The surface that this nanobody covered on the probable monothiol glutaredoxin GrlA of Legionella pneumophila was made of helices, a strand and neighbouring loops. It mixed acidic side chains with exposed hydrophobic ones. Every structure and binding effect described here was computed, and none was measured.

Target sequence: MLYMKGTPKMPQCGFSARAVQCIEACGVDFAYVDILANPDIRQVLPQFSDWPTFPQLYVKGELIGGSDIIAEMFQQGELEPMLRDAVAA

Starting nanobody: QVQLVESGGGLVQAGGSLRLSCAASGSSSSFDREGWYRQAPGKQRELVATILRGGTTFYADSVKGRFTISRDNAKNTVYLQMNSLKPEDTAVYYCRHADIAGGRPESYWGQGTQVTVSS

In silico complex, binder last:
């Protein structure tokens, strides 16, 4: 699950756009929430996760990180196997 | 600063088992991701397994069901239990510790330990 500003087709900030580009390059389907369209989630999630910014990527219910972490995981070849493992049964 | 030392590699016959250890020393940030990577001769380094701060694990398709990553937080040590080893698992195995220090991602690598699986 990617919590982001905007949608994957229309990201509303550069950090969300970078995160989407990395995740889409993995070729794995992902769910998202546009926090600009969900202001209650936008208000609550940073306090719950202790992560103050968006985007936020959750996999198997655990926070992975934001844009810089997602990009680093993509560059290291960690992102695709992680996403693929998460969608497998 | 984090220093990582791998151990437990060696030569083993196909179908055998090995347990790799990765001991970490030094300070780390509050947001950790630890894992094992491998690199065979002439190939790119690939992810084998990851364990997150909360204990959630991820595995590459090629090792799923055969390898198990675990962590002992009291010893700052990450383990990779490798069962049902195949010749294709032959590689140098690296442990990695990734954290966020000062609000940015930082990554530390071990020196690697050789695993050789004979037929």
């Amino acid at each position: 699950m990617l919590y982001m500003k905007g949608t994957p087709k229309m990201p509303q900030c550069g950090f969300s756009a970078r995160a989407v580009q990395c995740i889409e390059a993995c070729g794995v389907d992902f769910a998202y929430v546009d926090i600009l369209a969900n202001p209650d989630i936008r208000q609550v999630l940073p306090q719950f996760s202790d992560w103050p910014t968006f985007p936020q990527l959750y996999v198997k219910g655990e926070l992975i990180g934001g844009s810089d972490i997602i990009a680093e995981m993509f560059q290291q070849g960690e992102l695709e196997p992680m996403l693929r493992d998460a969608v497998a049964a | 600063q984090v220093q990582l030392v791998e151990s437990g590699g060696g030569l083993v016959q196909a179908g055998g088992s090995l347990r790799l250890s990765c001991a970490a020393s030094g300070s780390s940030s509050s947001f950790d991701r630890e894992g094992w990577y491998r690199q065979a001769p002439g190939k790119q380094r690939e992810l084998v397994a990851t364990i997150l701060r909360g204990g959630t694990t991820f595995y590459a398709d090629s090792v799923k069901g055969r390898f198990t990553i675990s962590r002992d937080n009291a010893k700052n040590t990450v383990y990779l239990q490798m069962n049902s080893l195949k010749p294709e698992d032959t590689a140098v195995y690296y442990c990695r510790h990734a954290d966020i220090a000062g609000g940015r991602p930082e990554s530390y690598w071990g020196q690697g330990t050789q695993v050789t699986v004979s037929s």

Residues are numbered sequentially along each chain, not by an antibody scheme. Each mutant was compared with the parent sequence, meaning the best design up to that point. Mutations were always in the binder.

## Mutant 1: Arg33Leu

Once Arg33Leu was in the sequence, predicted affinity was far lower. In the parent, this CDR1 arginine formed salt bridges with the target's Glu72 and Glu78 and lay against Met73. Leucine offers hydrophobic bulk but no charge, which probably explains why the mutant had no reliable bound structure. Arg33 stayed.

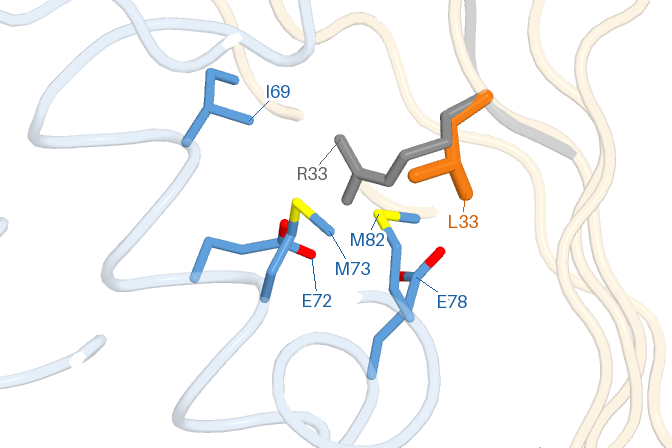
Arg33Leu overlaid on the parent's pose, with the old side chain gray, the new one orange and target residues, including Glu72, Met73 and Glu78, blue. Only one of the repeated predictions is pictured each time, with dashes for its possible hydrogen bonds; the text counts only contacts that most of the models share.

## Mutant 2: Ala98Val + Gly103Tyr

The modeled complex suggested that Ala98Val + Gly103Tyr tightened binding. Neither CDR3 position had made lasting contact before. Val98 still made none, but Tyr103 rested against the target's Trp51 and Pro52, and the binder's Arg96 reached Gln76. Aromatic rings pack well against tryptophan and proline, making tyrosine a plausible contributor, although it was not tested alone. This became the parent sequence.

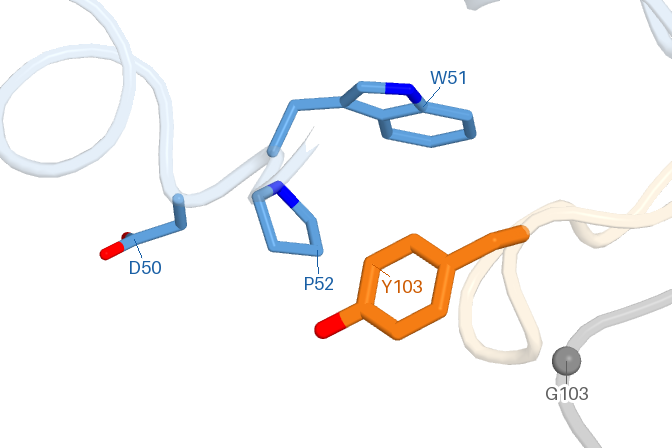
Gly103Tyr beside the target's Asp50, Trp51 and Pro52.

## Mutant 3: Thr56Val + Pro105Gln

The Thr56Val + Pro105Gln mutant was predicted to underperform the parent by a wide margin, and its placement became uncertain. Thr56 in CDR2 had hydrogen-bonded to the target's Glu62, while Pro105 in CDR3 had packed against Ile69 and Glu72. Valine lacks threonine's hydroxyl and glutamine lacks proline's rigidity, so either could have been responsible. Both were discarded.

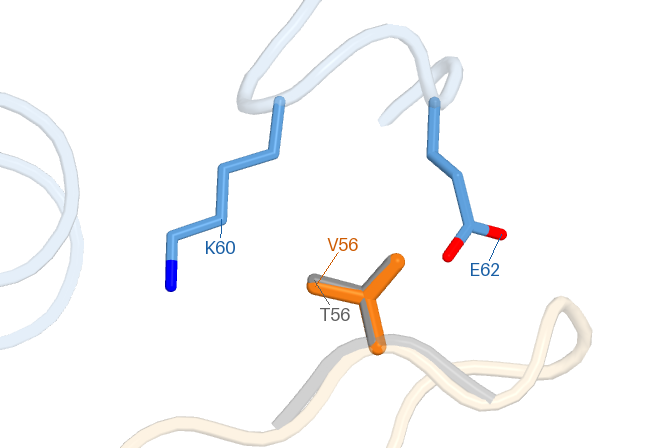
Thr56Val overlaid on the parent's pose, near the target's Lys60 and Glu62.

## Mutant 4: Pro105Leu

With Pro105Leu in place, computed affinity was lower. Leucine still touched the target's Ile69 and Glu72, but the neighbouring binder residue, Arg104, lost its salt bridge to Asp68. Proline's ring restricts the backbone, so it may have held CDR3 in a shape that a hydrophobic replacement could not maintain. The parent was kept.

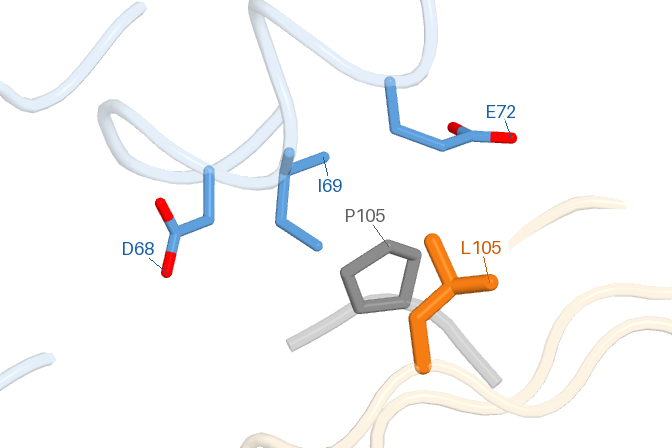
Pro105Leu beside the target's Asp68, Ile69 and Glu72.

## Mutant 5: Val98Ala + Tyr103Arg

Modeling suggested that Val98Ala + Tyr103Arg greatly loosened binding, leaving no dependable pose. Val98 had made no regular contact, whereas Tyr103 had covered the target's Trp51 and Pro52. A flexible, charged arginine may suit that patch less than an aromatic ring, but the accompanying return to alanine prevented a firm attribution. Neither was retained.

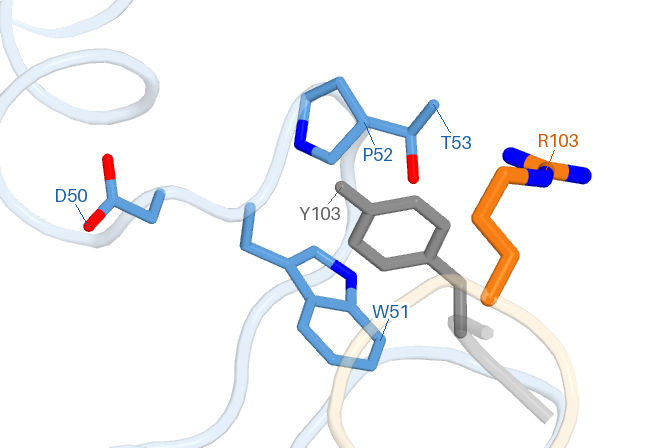
Tyr103Arg overlaid on the parent's pose, near the target's Trp51 and Pro52.

## Mutant 6: Phe58Leu + Pro105Trp

The expected binding of Phe58Leu + Pro105Trp fell far short of the parent's, and the complex could not be modeled with confidence. Phe58 in CDR2 had lain against the target's Val59, Lys60 and Met82. Leucine offered less surface there, while tryptophan put a bulky side chain where proline had met Ile69 and Glu72. Either might have spoiled the fit, and both were dropped.

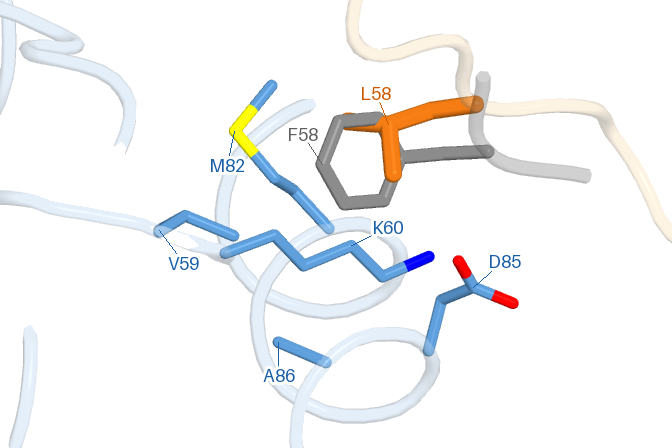
Phe58Leu beside the target's Val59, Lys60, Met82 and Asp85.

## Mutant 7: Asp32Asn

After Asp32Asn was introduced, predicted affinity was higher. This CDR1 position had no stable target contact in either form. Elsewhere, the binder's Phe31 gained packing on Trp51 and Arg53 gained a backbone hydrogen bond to Glu62, while Lys64 stopped packing on Asp85. Removing a negative charge may have helped against an acidic surface, or the loop may have settled differently. Asn32 joined the parent sequence.

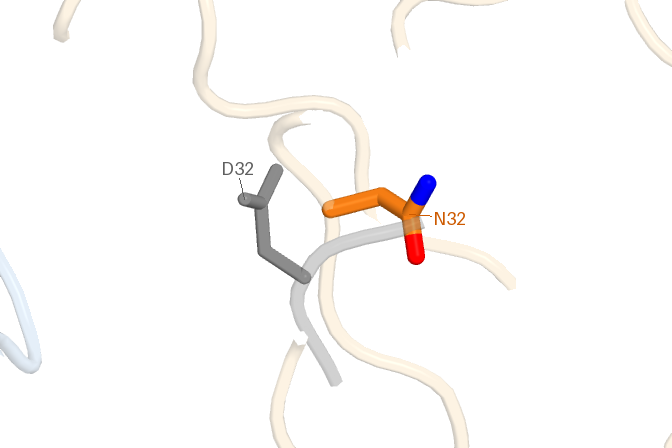
Asp32Asn, with no target residue near enough to be drawn.

## Mutant 8: Ile100Asn

The computed complex indicated that Ile100Asn weakened binding. Isoleucine in CDR3 had spanned the target's Trp51 and Ile69, whereas asparagine touched only Ile69. A polar amide was probably a poor partner for these hydrophobic side chains, and new packing between the binder's Thr56 and Glu62 did not compensate. Ile100 remained.

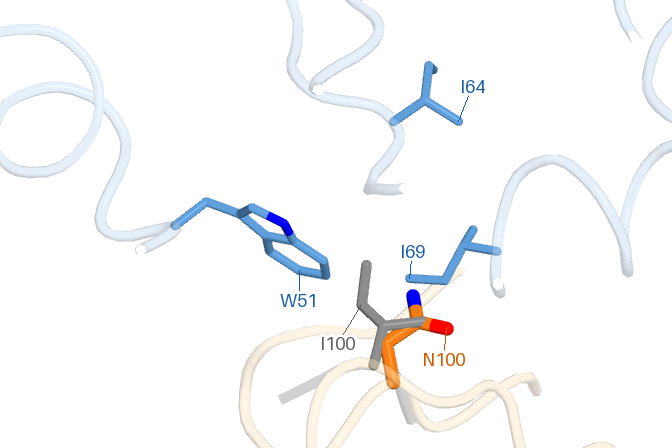
Ile100Asn among the target's Trp51, Ile64 and Ile69.

## Mutant 9: Gly54Ala

The Gly54Ala mutant's predicted binding roughly paralleled the parent's. Alanine preserved this CDR2 position's backbone hydrogen bond to the target's Glu62 and added packing against it, but the binder's Thr56 lost its own backbone bond to that residue. There appeared to be room for a methyl group without net benefit, so glycine was kept.

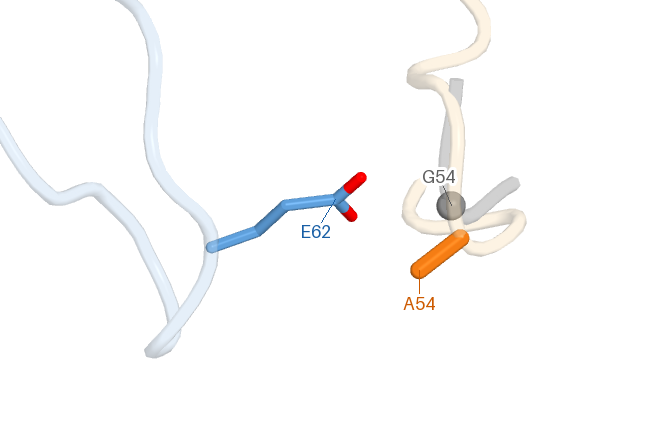
Gly54Ala next to the target's Glu62.

## Mutant 10: Phe31Tyr + Phe58Tyr

Once Phe31Tyr + Phe58Tyr was in the sequence, expected affinity was lower. Each mutation added a hydroxyl to a ring. Tyr31 kept its contact with the target's Trp51, but Tyr58 held only Met82 and Asp85, giving up Val59 and Lys60. The binder's Arg33 also lost packing on Glu78. The hydroxyl at 58 may have displaced the ring, though its effect was not isolated. Both phenylalanines stayed.

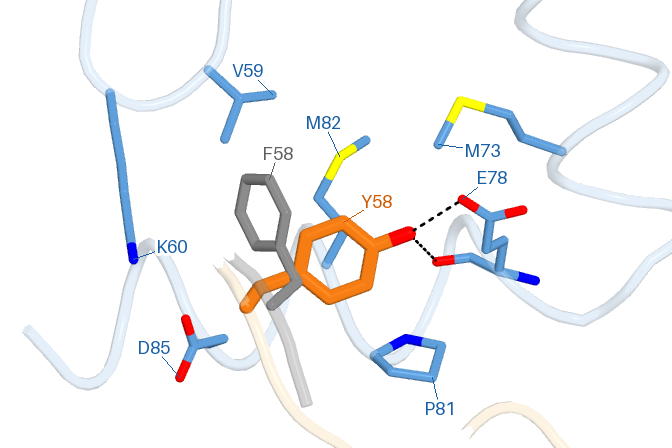
Phe58Tyr among target residues including Val59, Lys60, Met82 and Asp85.

## Mutant 11: Pro105Lys

The model suggested that Pro105Lys loosened binding sharply, and it yielded no trustworthy pose. Proline had been nestled against the target's Asp68, Ile69 and Glu72. Lysine might seem a natural partner for those acids, but together with the leucine result, this implied that proline's compact, rigid shape mattered more. The mutation was rejected.

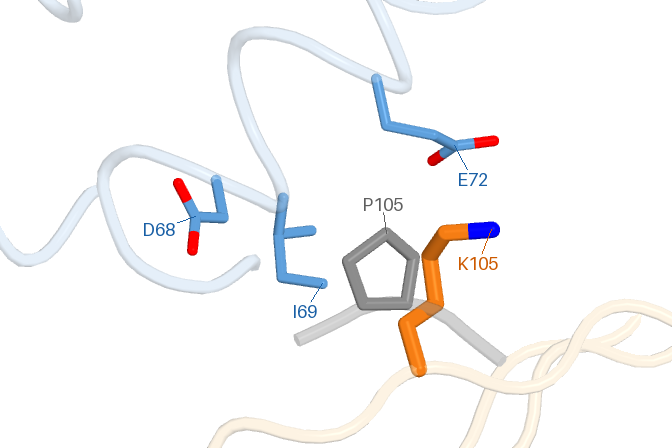
Pro105Lys beside the target's Asp68, Ile69 and Glu72.

## Mutant 12: Tyr59Gly

The Tyr59Gly mutant was predicted to outperform the parent by a large margin. This CDR2 position only grazed the target's Pro81, before and after. However, the binder's Phe58 gained packing on Glu78 and Pro81, and Phe31 on Leu63, while Thr56 lost its hydrogen bonds to Glu62 and packing on Lys60. Glycine's flexibility may have let the neighbouring ring seat better, an indirect effect that the contacts could not establish. This became the parent sequence.

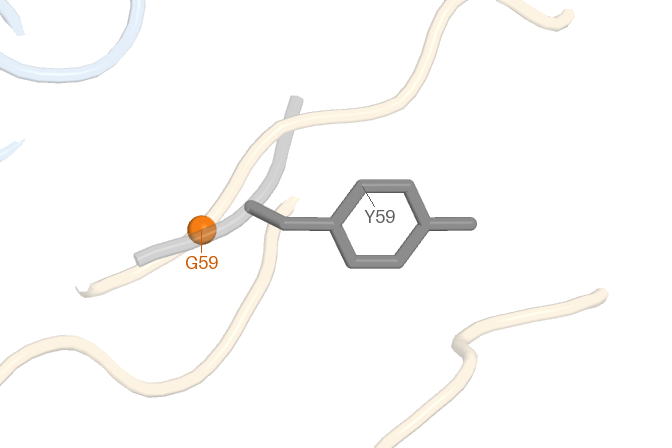
Tyr59Gly, with no target residue within drawing distance.

## Mutant 13: Thr56Ile + Pro105Phe

With Thr56Ile + Pro105Phe present, computed affinity was much lower. Ile56 packed on the target's Lys60, which threonine had by then only brushed. Phe105 retained Ile69 and Glu72 but not Asp68. The binder's Tyr37 gained packing on Glu78, while Arg33 and Thr50 lost theirs, and Tyr103 left Trp51. A disturbed CDR3 would fit the earlier proline replacements, although Ile56 could have contributed. Neither was carried forward.

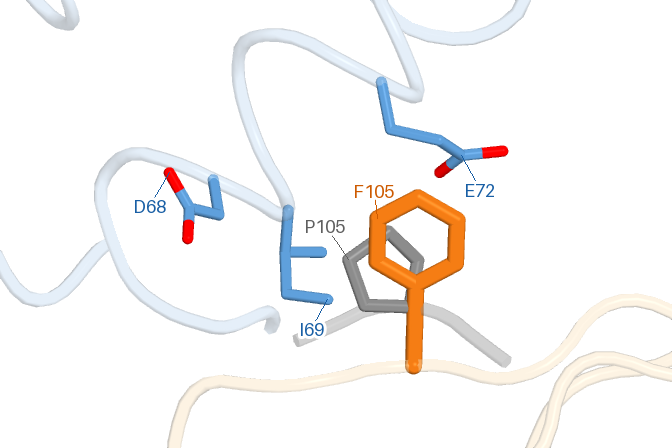
Pro105Phe beside the target's Asp68, Ile69 and Glu72.

## Mutant 14: Gly59Tyr + Tyr103Gly

The modeled complex suggested that Gly59Tyr + Tyr103Gly loosened binding considerably. Both mutations restored starting residues. Without its ring, position 103 no longer packed on the target's Trp51 and Pro52. The binder's Phe58 moved from Glu78 and Pro81 back to Val59, and Thr56 regained contacts with Lys60 and Glu62. The result was consistent with both Gly59 and Tyr103 helping, without separating their shares. The parent stood.

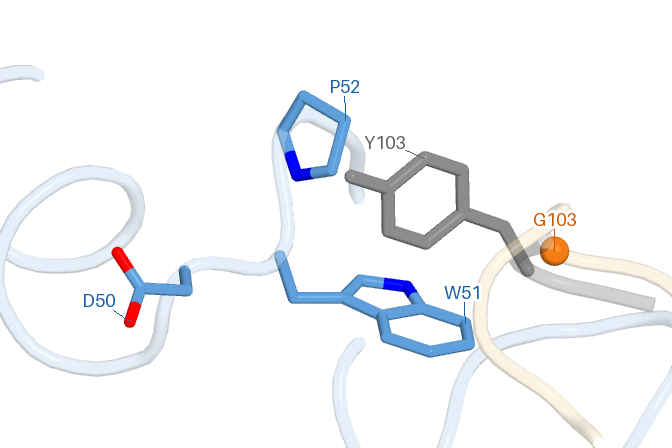
Tyr103Gly beside the target's Asp50, Trp51 and Pro52.

## Mutant 15: Arg33Phe

The Arg33Phe mutant's predicted binding was far poorer than the parent's, with no well-defined complex. A phenyl ring might pack against the target's Met73, but it cannot replace arginine's salt bridges to Glu72 and Glu78. As with leucine, the missing charge was the likely cause. Arg33 was retained.

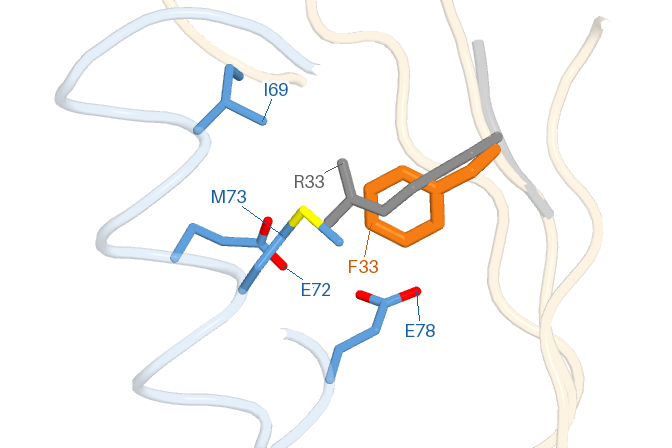
Arg33Phe overlaid on the parent's pose, near the target's Glu72, Met73 and Glu78.

## Mutant 16: Arg33Phe + Gly54Asn

Once Arg33Phe + Gly54Asn was introduced, predicted affinity was far lower, and the pose was again uncertain. Arg33Phe had done this alone, so little could be learned about asparagine at the position whose backbone had bonded to the target's Glu62, except that it offered no rescue. Both were discarded.

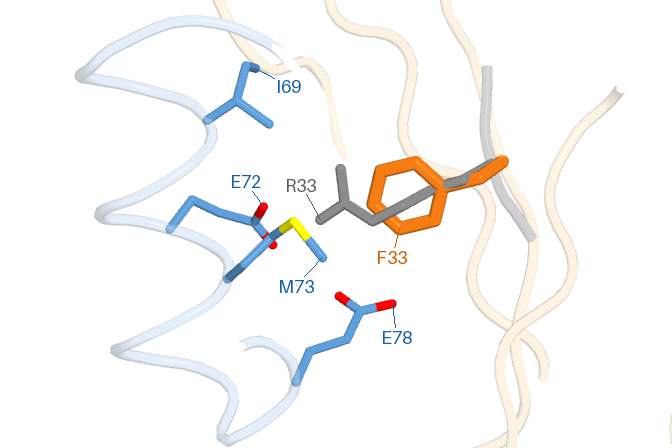
Arg33Phe in the double mutant, overlaid on the parent's pose near the target's Ile69, Glu72, Met73 and Glu78.

## The resulting design

The best design was mutant 12, carrying Asp32Asn + Tyr59Gly + Ala98Val + Gly103Tyr. It was predicted to bind far better than the starting nanobody, through a confidently modeled interface.

Final sequence: QVQLVESGGGLVQAGGSLRLSCAASGSSSSFNREGWYRQAPGKQRELVATILRGGTTFGADSVKGRFTISRDNAKNTVYLQMNSLKPEDTAVYYCRHVDIAGYRPESYWGQGTQVTVSS

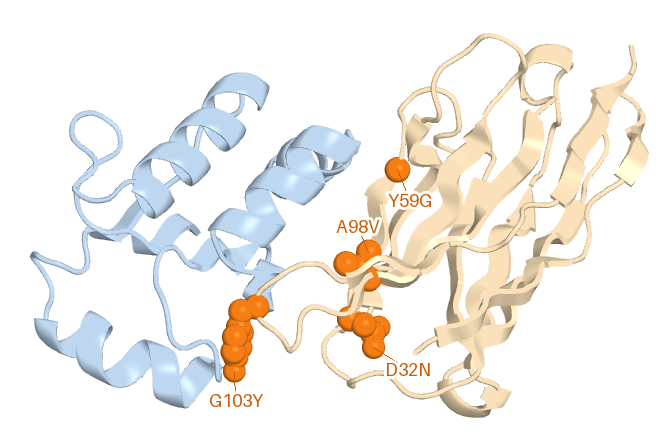
The whole final complex, with the target pale blue, the binder pale orange and side chains differing from the start as orange spheres.

The predictions favored positive charge facing the target's Glu72 and Glu78, supplied by the binder's Arg33 and Arg96, with Tyr37 and Thr50 hydrogen-bonding to Glu78. Of these, only Arg33 was tested. The target's Glu62 was served by backbone hydrogen bonds from the binder's Arg53 and Gly54.

Around these polar contacts, the predictions favored hydrophobic packing: the binder's Phe31, Ile100 and Tyr103 around the target's Trp51, Phe58 against Pro81 and Met82, and a rigid Pro105 against Ile69. Away from direct contact, they preferred neutral asparagine to aspartate at binder position 32, and glycine to tyrosine at 59.

The changes to avoid, as modeled, were hydrophobic replacements for Arg33, a polar amide at 100 and replacements for Pro105, even a lysine that looked complementary in charge. Substitutions at Phe31 and Phe58 and removal of the ring at 103 also fared poorly, though only in paired mutations.